Client: A loop phenylalanine sits beside a largely helical site on our target, a type II toxin-antitoxin system RelE/ParE family toxin.

The target is: MSRVFKTRYFSRWMRKTALTDPALCAAVEEMRCGLVDADLGGGVVKKRVALPGRGKSGGARTLVATRLGNRWFFVFGFEKSARANISAVELEALQALASQLLARTPAQLNKAVEDGFLQEICHERQDPHQTSRQESDP

The starting nanobody, numbered sequentially along its chain, is: QVQLQESGGGLVQPGGSLRLSCAASGSISTLLLYGWYRQAPGKQRELVAAITSRGITDYADSVKGRFTISRDNAKNTVYLQMNSLKPEDTAVYYCTASDLYYDRKYWGQGTQVTVSS

Predicted structure:
Amino acid sequence: MSRVFKTRYFSRWMRKTALTDPALCAAVEEMRCGLVDADLGGGVVKKRVALPGRGKSGGARTLVATRLGNRWFFVFGFEKSARANISAVELEALQALASQLLARTPAQLNKAVEDGFLQEICHERQDPHQTSRQESDP
Amino acid sequence: QVQLQESGGGLVQPGGSLRLSCAASGSISTLLLYGWYRQAPGKQRELVAAITSRGITDYADSVKGRFTISRDNAKNTVYLQMNSLKPEDTAVYYCTASDLYYDRKYWGQGTQVTVSS
Repeated sequence: MSRVFKTRYFSRWMRKTALTDPALCAAVEEMRCGLVDADLGGGVVKKRVALPGRGKSGGARTLVATRLGNRWFFVFGFEKSARANISAVELEALQALASQLLARTPAQLNKAVEDGFLQEICHERQDPHQTSRQESDP
Repeated sequence: QVQLQESGGGLVQPGGSLRLSCAASGSISTLLLYGWYRQAPGKQRELVAAITSRGITDYADSVKGRFTISRDNAKNTVYLQMNSLKPEDTAVYYCTASDLYYDRKYWGQGTQVTVSS
């Protein structure tokens, strides 16, 4: 089962934007299908996320820690109007953070959520078809 | 709780050298990015140099080739070696450290560097 998180930094930055959690969840589904904007190495990918009323070219740039599997951490974001790109040292620091996050066990992730250092999102991605599709009709 | 203590500022002639130190203490295990900023009178604060916990560095164009940032992990100390100093390097220099996981940025109190003949 895939789990999606935001760091505290990303959440605080995101509150100053028009981004929404559903938009991030849609972006994860696109990335699962191979639609990333750049693979920056070290477990970090770049993904543009559309803002309401704007296309992806006018939206936010996000950096996501992932091995393109079942764990996704939004760790950094910026709008193109505020800056063109991240710096090399920022990227290296985010790659170090990605290594730490991707090495965590499910129990460590659960504790980080309980302690407020990560926010887990996309809970409604549970398969709604798992609700007793096995009919026991006589 | 992180504290950053700068030292090593002072008055120096053009062409001289200074070494700034920034000792970090407290809960520092998640600090992944350190830097030096400077602010000259009447100007905005600007990034001078940065170093990651893994030792990757970057520099402002105005200081490349003259300044070197380095780190001593055993002492939890970041250094800025400033060579070939110019009057335009005169500023208050601030050490910073960033915790990208806990979303915290820490600043030292600043140390004055004055380059004057």

Consultant: All structures and binding effects here are computed, so they are plausible guesses rather than measurements.

Client: The first round gives the binder glycine in place of both Arg54 and Leu100, and serine in place of Tyr102. Does that strengthen or weaken the complex?

Consultant: It is predicted to weaken it greatly, leaving no reliable pose. The small replacements probably sacrifice a salt bridge to target Glu92 and packing on Ala93, Leu94 and Phe117.

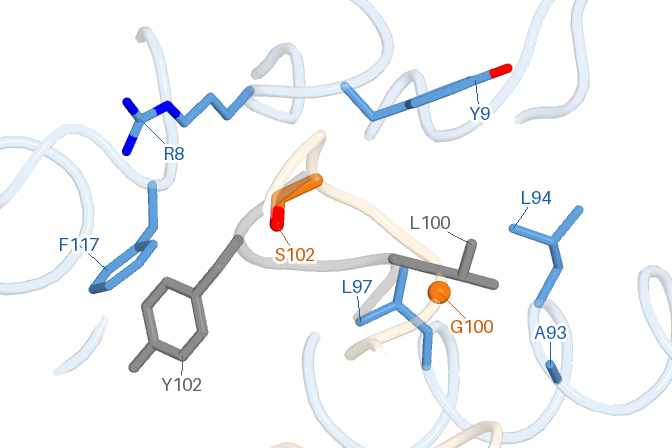
Glycine and serine in place of binder Leu100 and Tyr102, with old side chains gray, new ones orange, and target residues, including Ala93 and Phe117, blue. Only one of the repeated predictions is pictured each time, with dashes for its possible hydrogen bonds; only those that persist from model to model count as bonds in the text.

Client: How would you label phenylalanine in place of Arg54, Tyr101 and Tyr102: beneficial, detrimental or neutral?

Consultant: Detrimental, by prediction, with uncertain placement. Phenylalanine can reproduce neither Arg54's salt bridge nor Tyr101's hydrogen bond to target Arg104, but no mutation can be singled out.

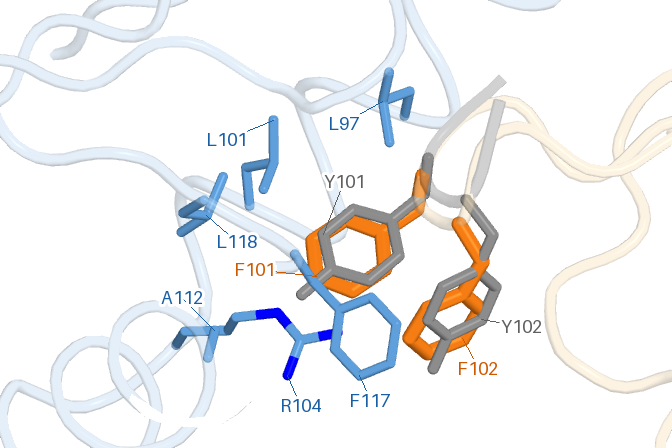
Phenylalanine in place of binder Tyr101 and Tyr102, with target Arg104 and Phe117.

Client: With tryptophan in place of Tyr102 and histidine in place of Asp103, would the binder hold more firmly?

Consultant: No, far less firmly, the prediction suggests, and its position is unresolved. Asp103 lies against target Arg8 and Tyr9 and pairs with Arg12, a positive patch that probably prefers an acid.

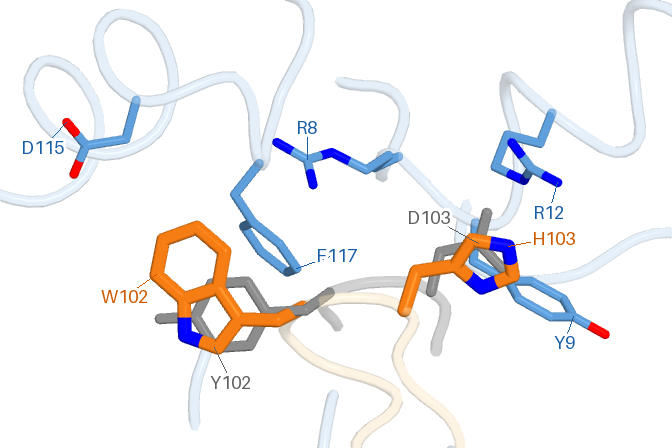
Tryptophan and histidine in place of binder Tyr102 and Asp103, with target Arg12 and Phe117.

Client: Would threonine in place of Asp103 and lysine in place of binder Arg104 raise or lower binding?

Consultant: A steep drop is expected, with no dependable pose. The salt bridge to target Arg12 presumably goes, while lysine keeps a positive charge that may repel target Arg8.

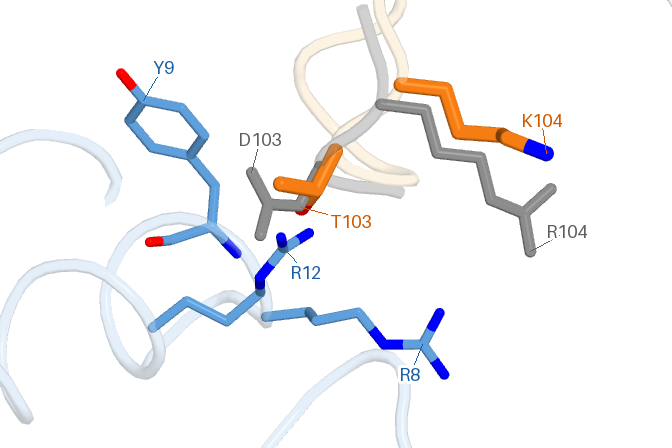
Threonine and lysine in place of binder Asp103 and Arg104, with target Arg8 and Arg12.

Client: Is the complex stronger or weaker with isoleucine in place of Thr52, tyrosine in place of Ile56 and leucine in place of Tyr102?

Consultant: Much weaker as modelled, and the new contacts are unclear. Thr52 and Ile56 both rest against target Glu92, where larger groups might crowd the helix.

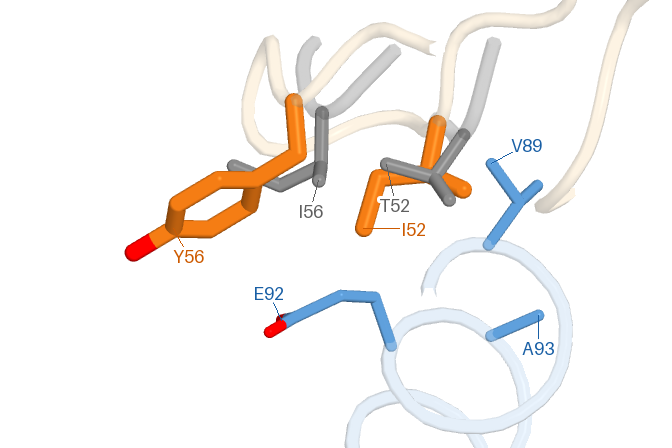
Isoleucine and tyrosine in place of binder Thr52 and Ile56, with target Val89 and Glu92.

Client: Which label fits lysine in place of Leu32 and aspartate in place of Thr52?

Consultant: Strongly detrimental is the prediction, without a settled pose. The originals cover target Leu97 and Val89, respectively, and burying charges against such hydrophobic residues is probably costly.

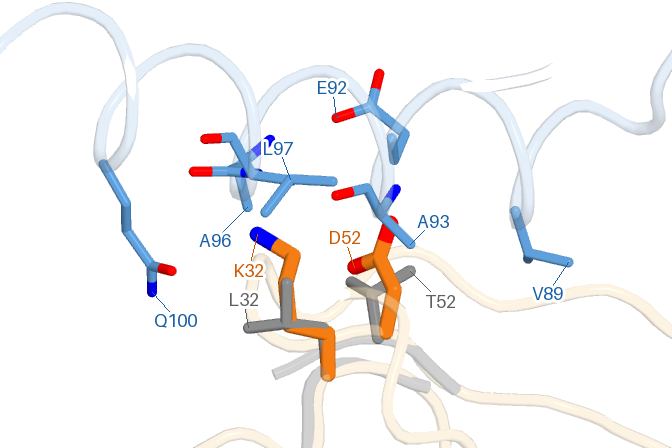
Lysine and aspartate in place of binder Leu32 and Thr52, overlaid on the earlier pose, with target Val89 and Leu97.

Client: Would valine in place of Leu100 and lysine in place of Tyr101 tighten the grip?

Consultant: No, the predicted grip is far looser and the docking uncertain. Tyr101 nestles among target Leu97, Leu101, Arg104, Phe117 and Leu118, a greasy pocket with a positive edge that seems unsuited to lysine.

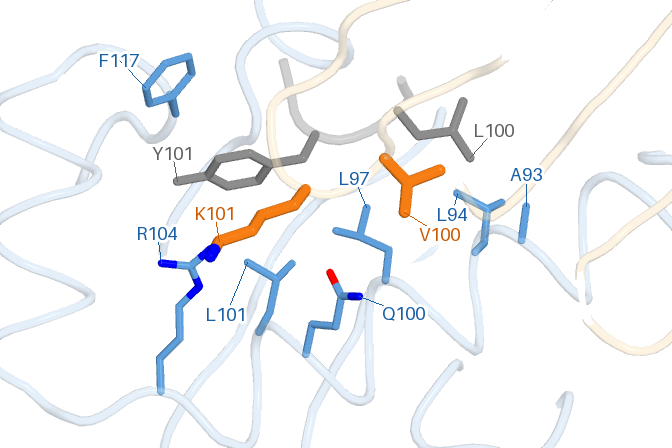
Valine and lysine in place of binder Leu100 and Tyr101, with target Leu97 and Phe117.

Client: Does binding rise or fall with glutamate in place of both Thr57 and Asp103, plus phenylalanine in place of Tyr101?

Consultant: It is expected to fall sharply, and no trustworthy pose emerges. Thr57 only grazes target Val89. Glutamate preserves Asp103's charge, so its extra length may fit poorly by target Arg12, though that mutation isn't isolated.

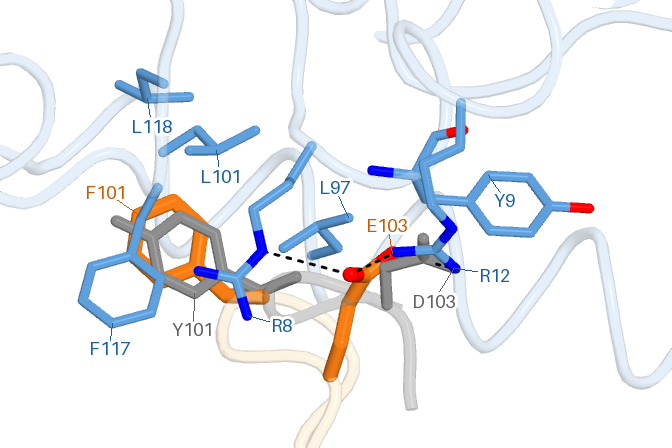
Phenylalanine and glutamate in place of binder Tyr101 and Asp103, with target Arg12 and Phe117.

Client: Do tyrosine in place of Leu32, asparagine in place of Tyr101 and lysine in place of binder Arg104 strengthen or weaken the complex?

Consultant: They weaken it in the prediction, leaving the arrangement in doubt. Small, polar asparagine may underfill Tyr101's pocket, and tyrosine may crowd target Leu97.

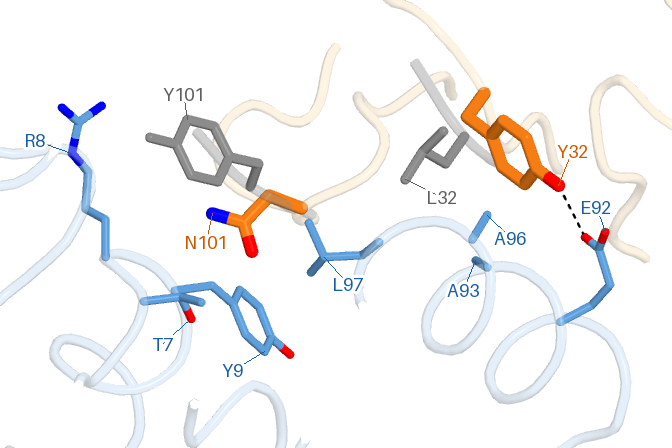
Tyrosine and asparagine in place of binder Leu32 and Tyr101, with target Tyr9 and Leu97.

Client: What label goes to arginine in place of Thr52, methionine in place of Tyr101 and glutamine in place of Asp103?

Consultant: Heavily detrimental, as computed, with no clear placement. Added bulk by target Val89, a missing ring and a lost salt bridge could all contribute. The starting nanobody remains the best design so far.

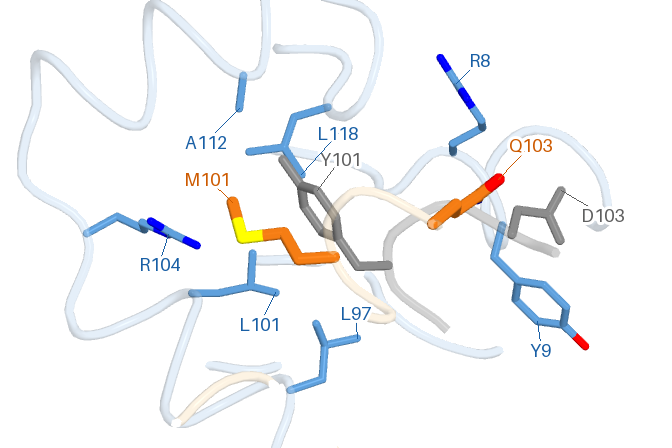
Methionine and glutamine in place of binder Tyr101 and Asp103, with target Arg8 and Leu101.

Client: With arginine in place of Ile56 and phenylalanine in place of Tyr101, would the binder hold more firmly?

Consultant: Yes, more firmly by prediction, and both carry forward. Where isoleucine simply touches target Glu92, arginine adds a salt bridge and a backbone hydrogen bond, and reaches Ala88 and Val89. Phenylalanine fills the pocket without tyrosine's hydrogen bond. Among other shifts, binder Arg54 loses its Glu92 bridge and meets target Ala96. The new arginine plausibly drives the gain, but the mutations come together.

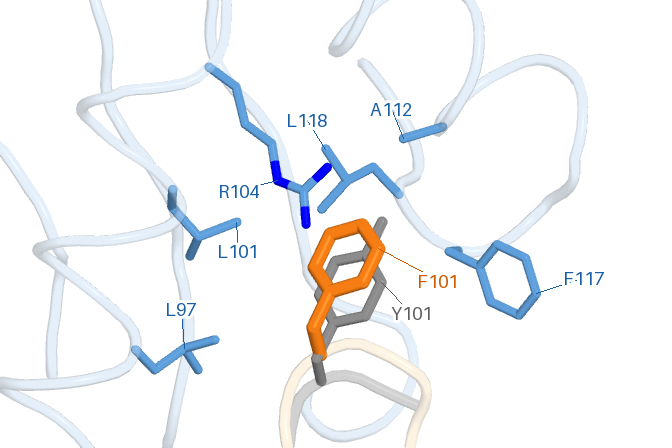
Phenylalanine in place of binder Tyr101, with target Leu101, Arg104 and Phe117.

Client: Against that design, would glycine in place of both Thr30 and Leu100, plus isoleucine in place of binder Arg104, raise or lower binding?

Consultant: Lower it greatly, according to the prediction, with no credible pose. Thr30 and binder Arg104 hardly reach the target, so losing Leu100's packing on target Ala93 and Leu97 seems the likelier cause.

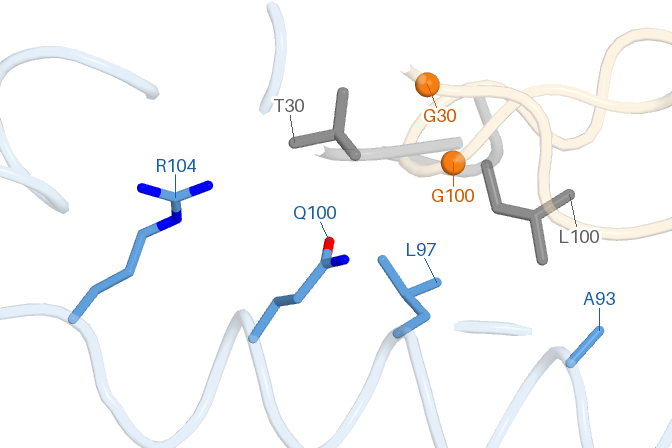
Glycine in place of binder Thr30 and Leu100, with target Ala93, Leu97 and Gln100.

Client: Do threonine in place of Ile28, glutamate in place of Asp58 and arginine in place of Tyr102 strengthen or weaken the complex?

Consultant: They strengthen the modelled complex greatly, and all join the best design so far. The contacts don't explain why: position 28 still has no steady partner, 58 still meets target Val89, and 102 still meets target Phe117.

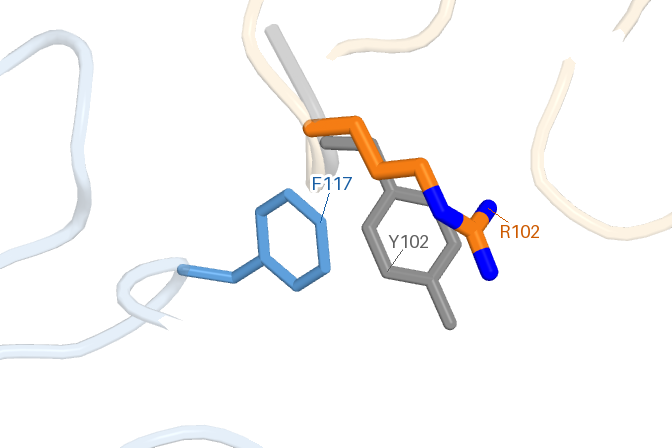
Arginine in place of binder Tyr102, with target Phe117.

Client: Is tryptophan in place of Arg54, with glutamate in place of Arg102, beneficial, detrimental or neutral?

Consultant: Detrimental in this round's prediction. Tryptophan keeps target Glu92 and Ala96 and adds Gln95 and Ser99, while glutamate keeps target Phe117 and adds a backbone hydrogen bond to Arg8. Added contacts don't account for a decline; perhaps the lost positive charges matter.

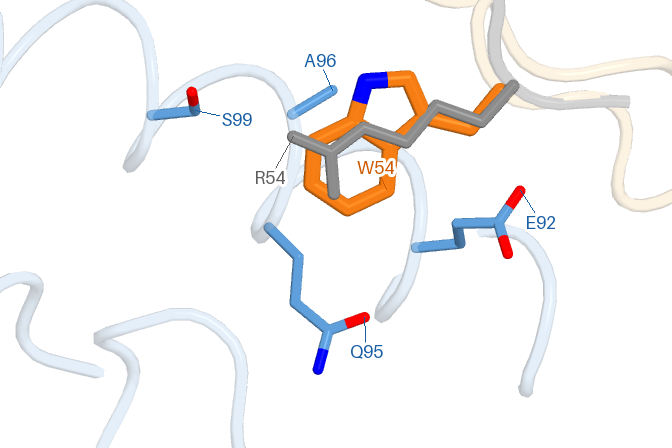
Tryptophan in place of binder Arg54, with target Glu92, Gln95, Ala96 and Ser99.

Client: Would arginine in place of Leu32 and lysine in place of Arg102 give a firmer hold?

Consultant: No, a much looser one is expected. Lysine stays on target Phe117, but position 32 loses target Leu97 and Gln100, keeping only Ala96, and binder Ser29 loses its backbone hydrogen bond to Gln100. Leucine seems better matched to this stretch of helix.

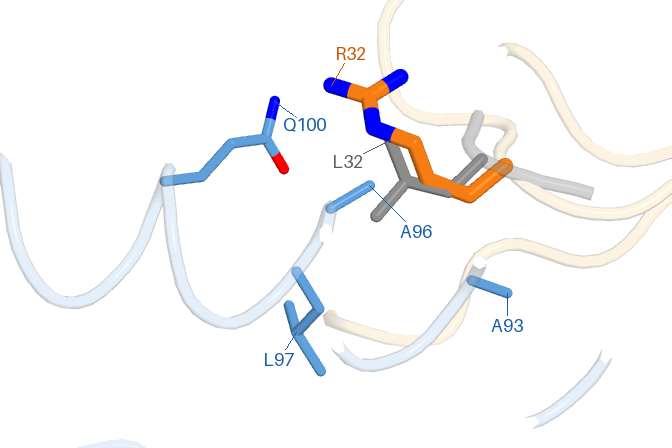
Arginine in place of binder Leu32, with target Ala96, Leu97 and Gln100.

Client: Would tyrosine in place of both Thr30 and Gly55, with isoleucine in place of Leu100, raise or lower binding?

Consultant: Predicted binding falls a long way. Tyr30 settles against target Gln100, which threonine only brushes, position 55 still skims target Glu92, and isoleucine retains target Ala93 and Leu97. Binder Phe101 trades target Ala112 for Leu97, but these contacts offer no clear cause.

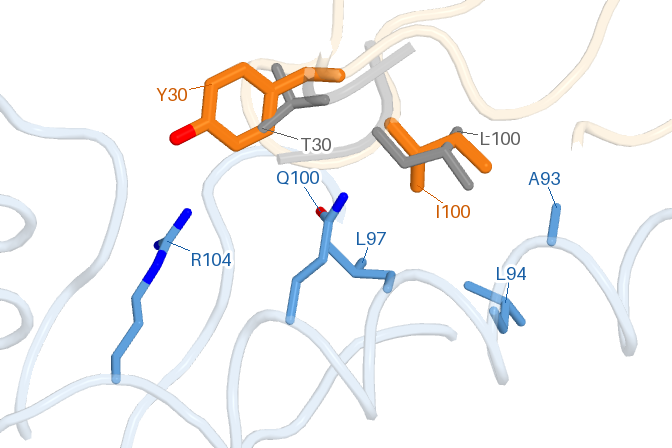
Tyrosine and isoleucine in place of binder Thr30 and Leu100, with target Leu97 and Gln100.

Client: Is the complex stronger or weaker with valine in place of both Ser29 and Thr52, and phenylalanine in place of Leu32?

Consultant: Far weaker, as computed. Positions 32 and 52 keep their packing, but hydrogen bonds vanish from Ser29 to target Gln100 and from Thr52 and Arg56 to target Glu92. Packing apparently cannot replace those polar links.

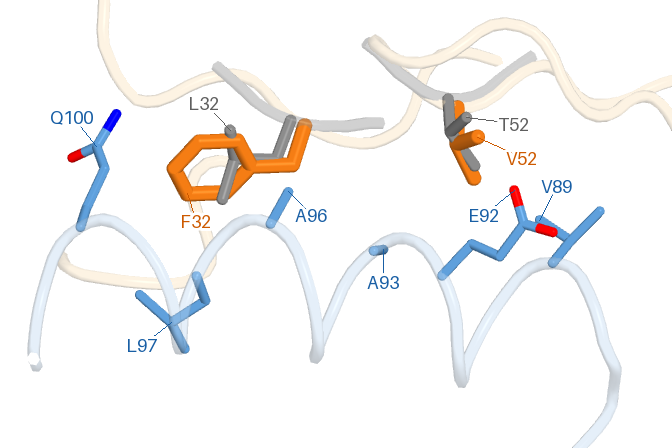
Phenylalanine and valine in place of binder Leu32 and Thr52, with target Glu92 and Gln100.

Client: Which design is best overall?

Consultant: The one carrying Thr28, Arg56, Glu58, Phe101 and Arg102, predicted to bind far better than the start, with a confidently modelled interface.

Its sequence is: QVQLQESGGGLVQPGGSLRLSCAASGSTSTLLLYGWYRQAPGKQRELVAAITSRGRTEYADSVKGRFTISRDNAKNTVYLQMNSLKPEDTAVYYCTASDLFRDRKYWGQGTQVTVSS

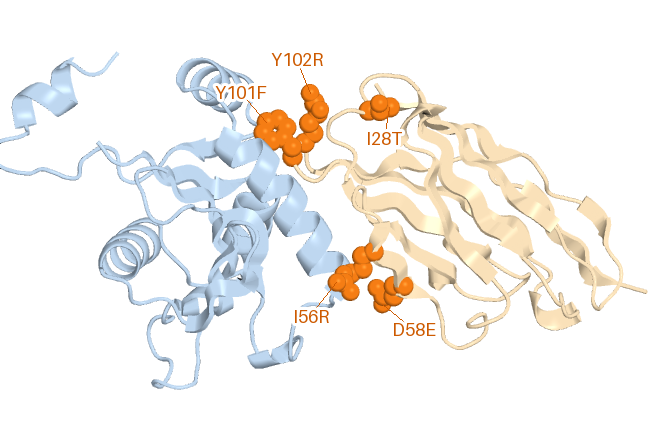
The final complex, target pale blue and binder pale orange, with side chains that differ from the start as orange spheres.

Client: What does this target want from a binder?

Consultant: In CDR3, the predictions favor an aromatic ring at 101 for the pocket around target Leu101 and Phe117, aspartate at 103 for target Arg12, and leucine at 100 on target Ala93 and Leu97. In CDR2, they favor Thr52 and Arg56 as polar partners for target Glu92, with Arg54 alongside. In CDR1, they favor Leu32 against the helix and Ser29 by target Gln100. Thr28, Glu58 and Arg102 are supported only as a set.

They disfavor glycine at 100, charge or extra bulk at 32 and 52, nonaromatic residues at 101, and replacing Asp103, even with glutamate. Every round combines mutations, so each preference remains an inference.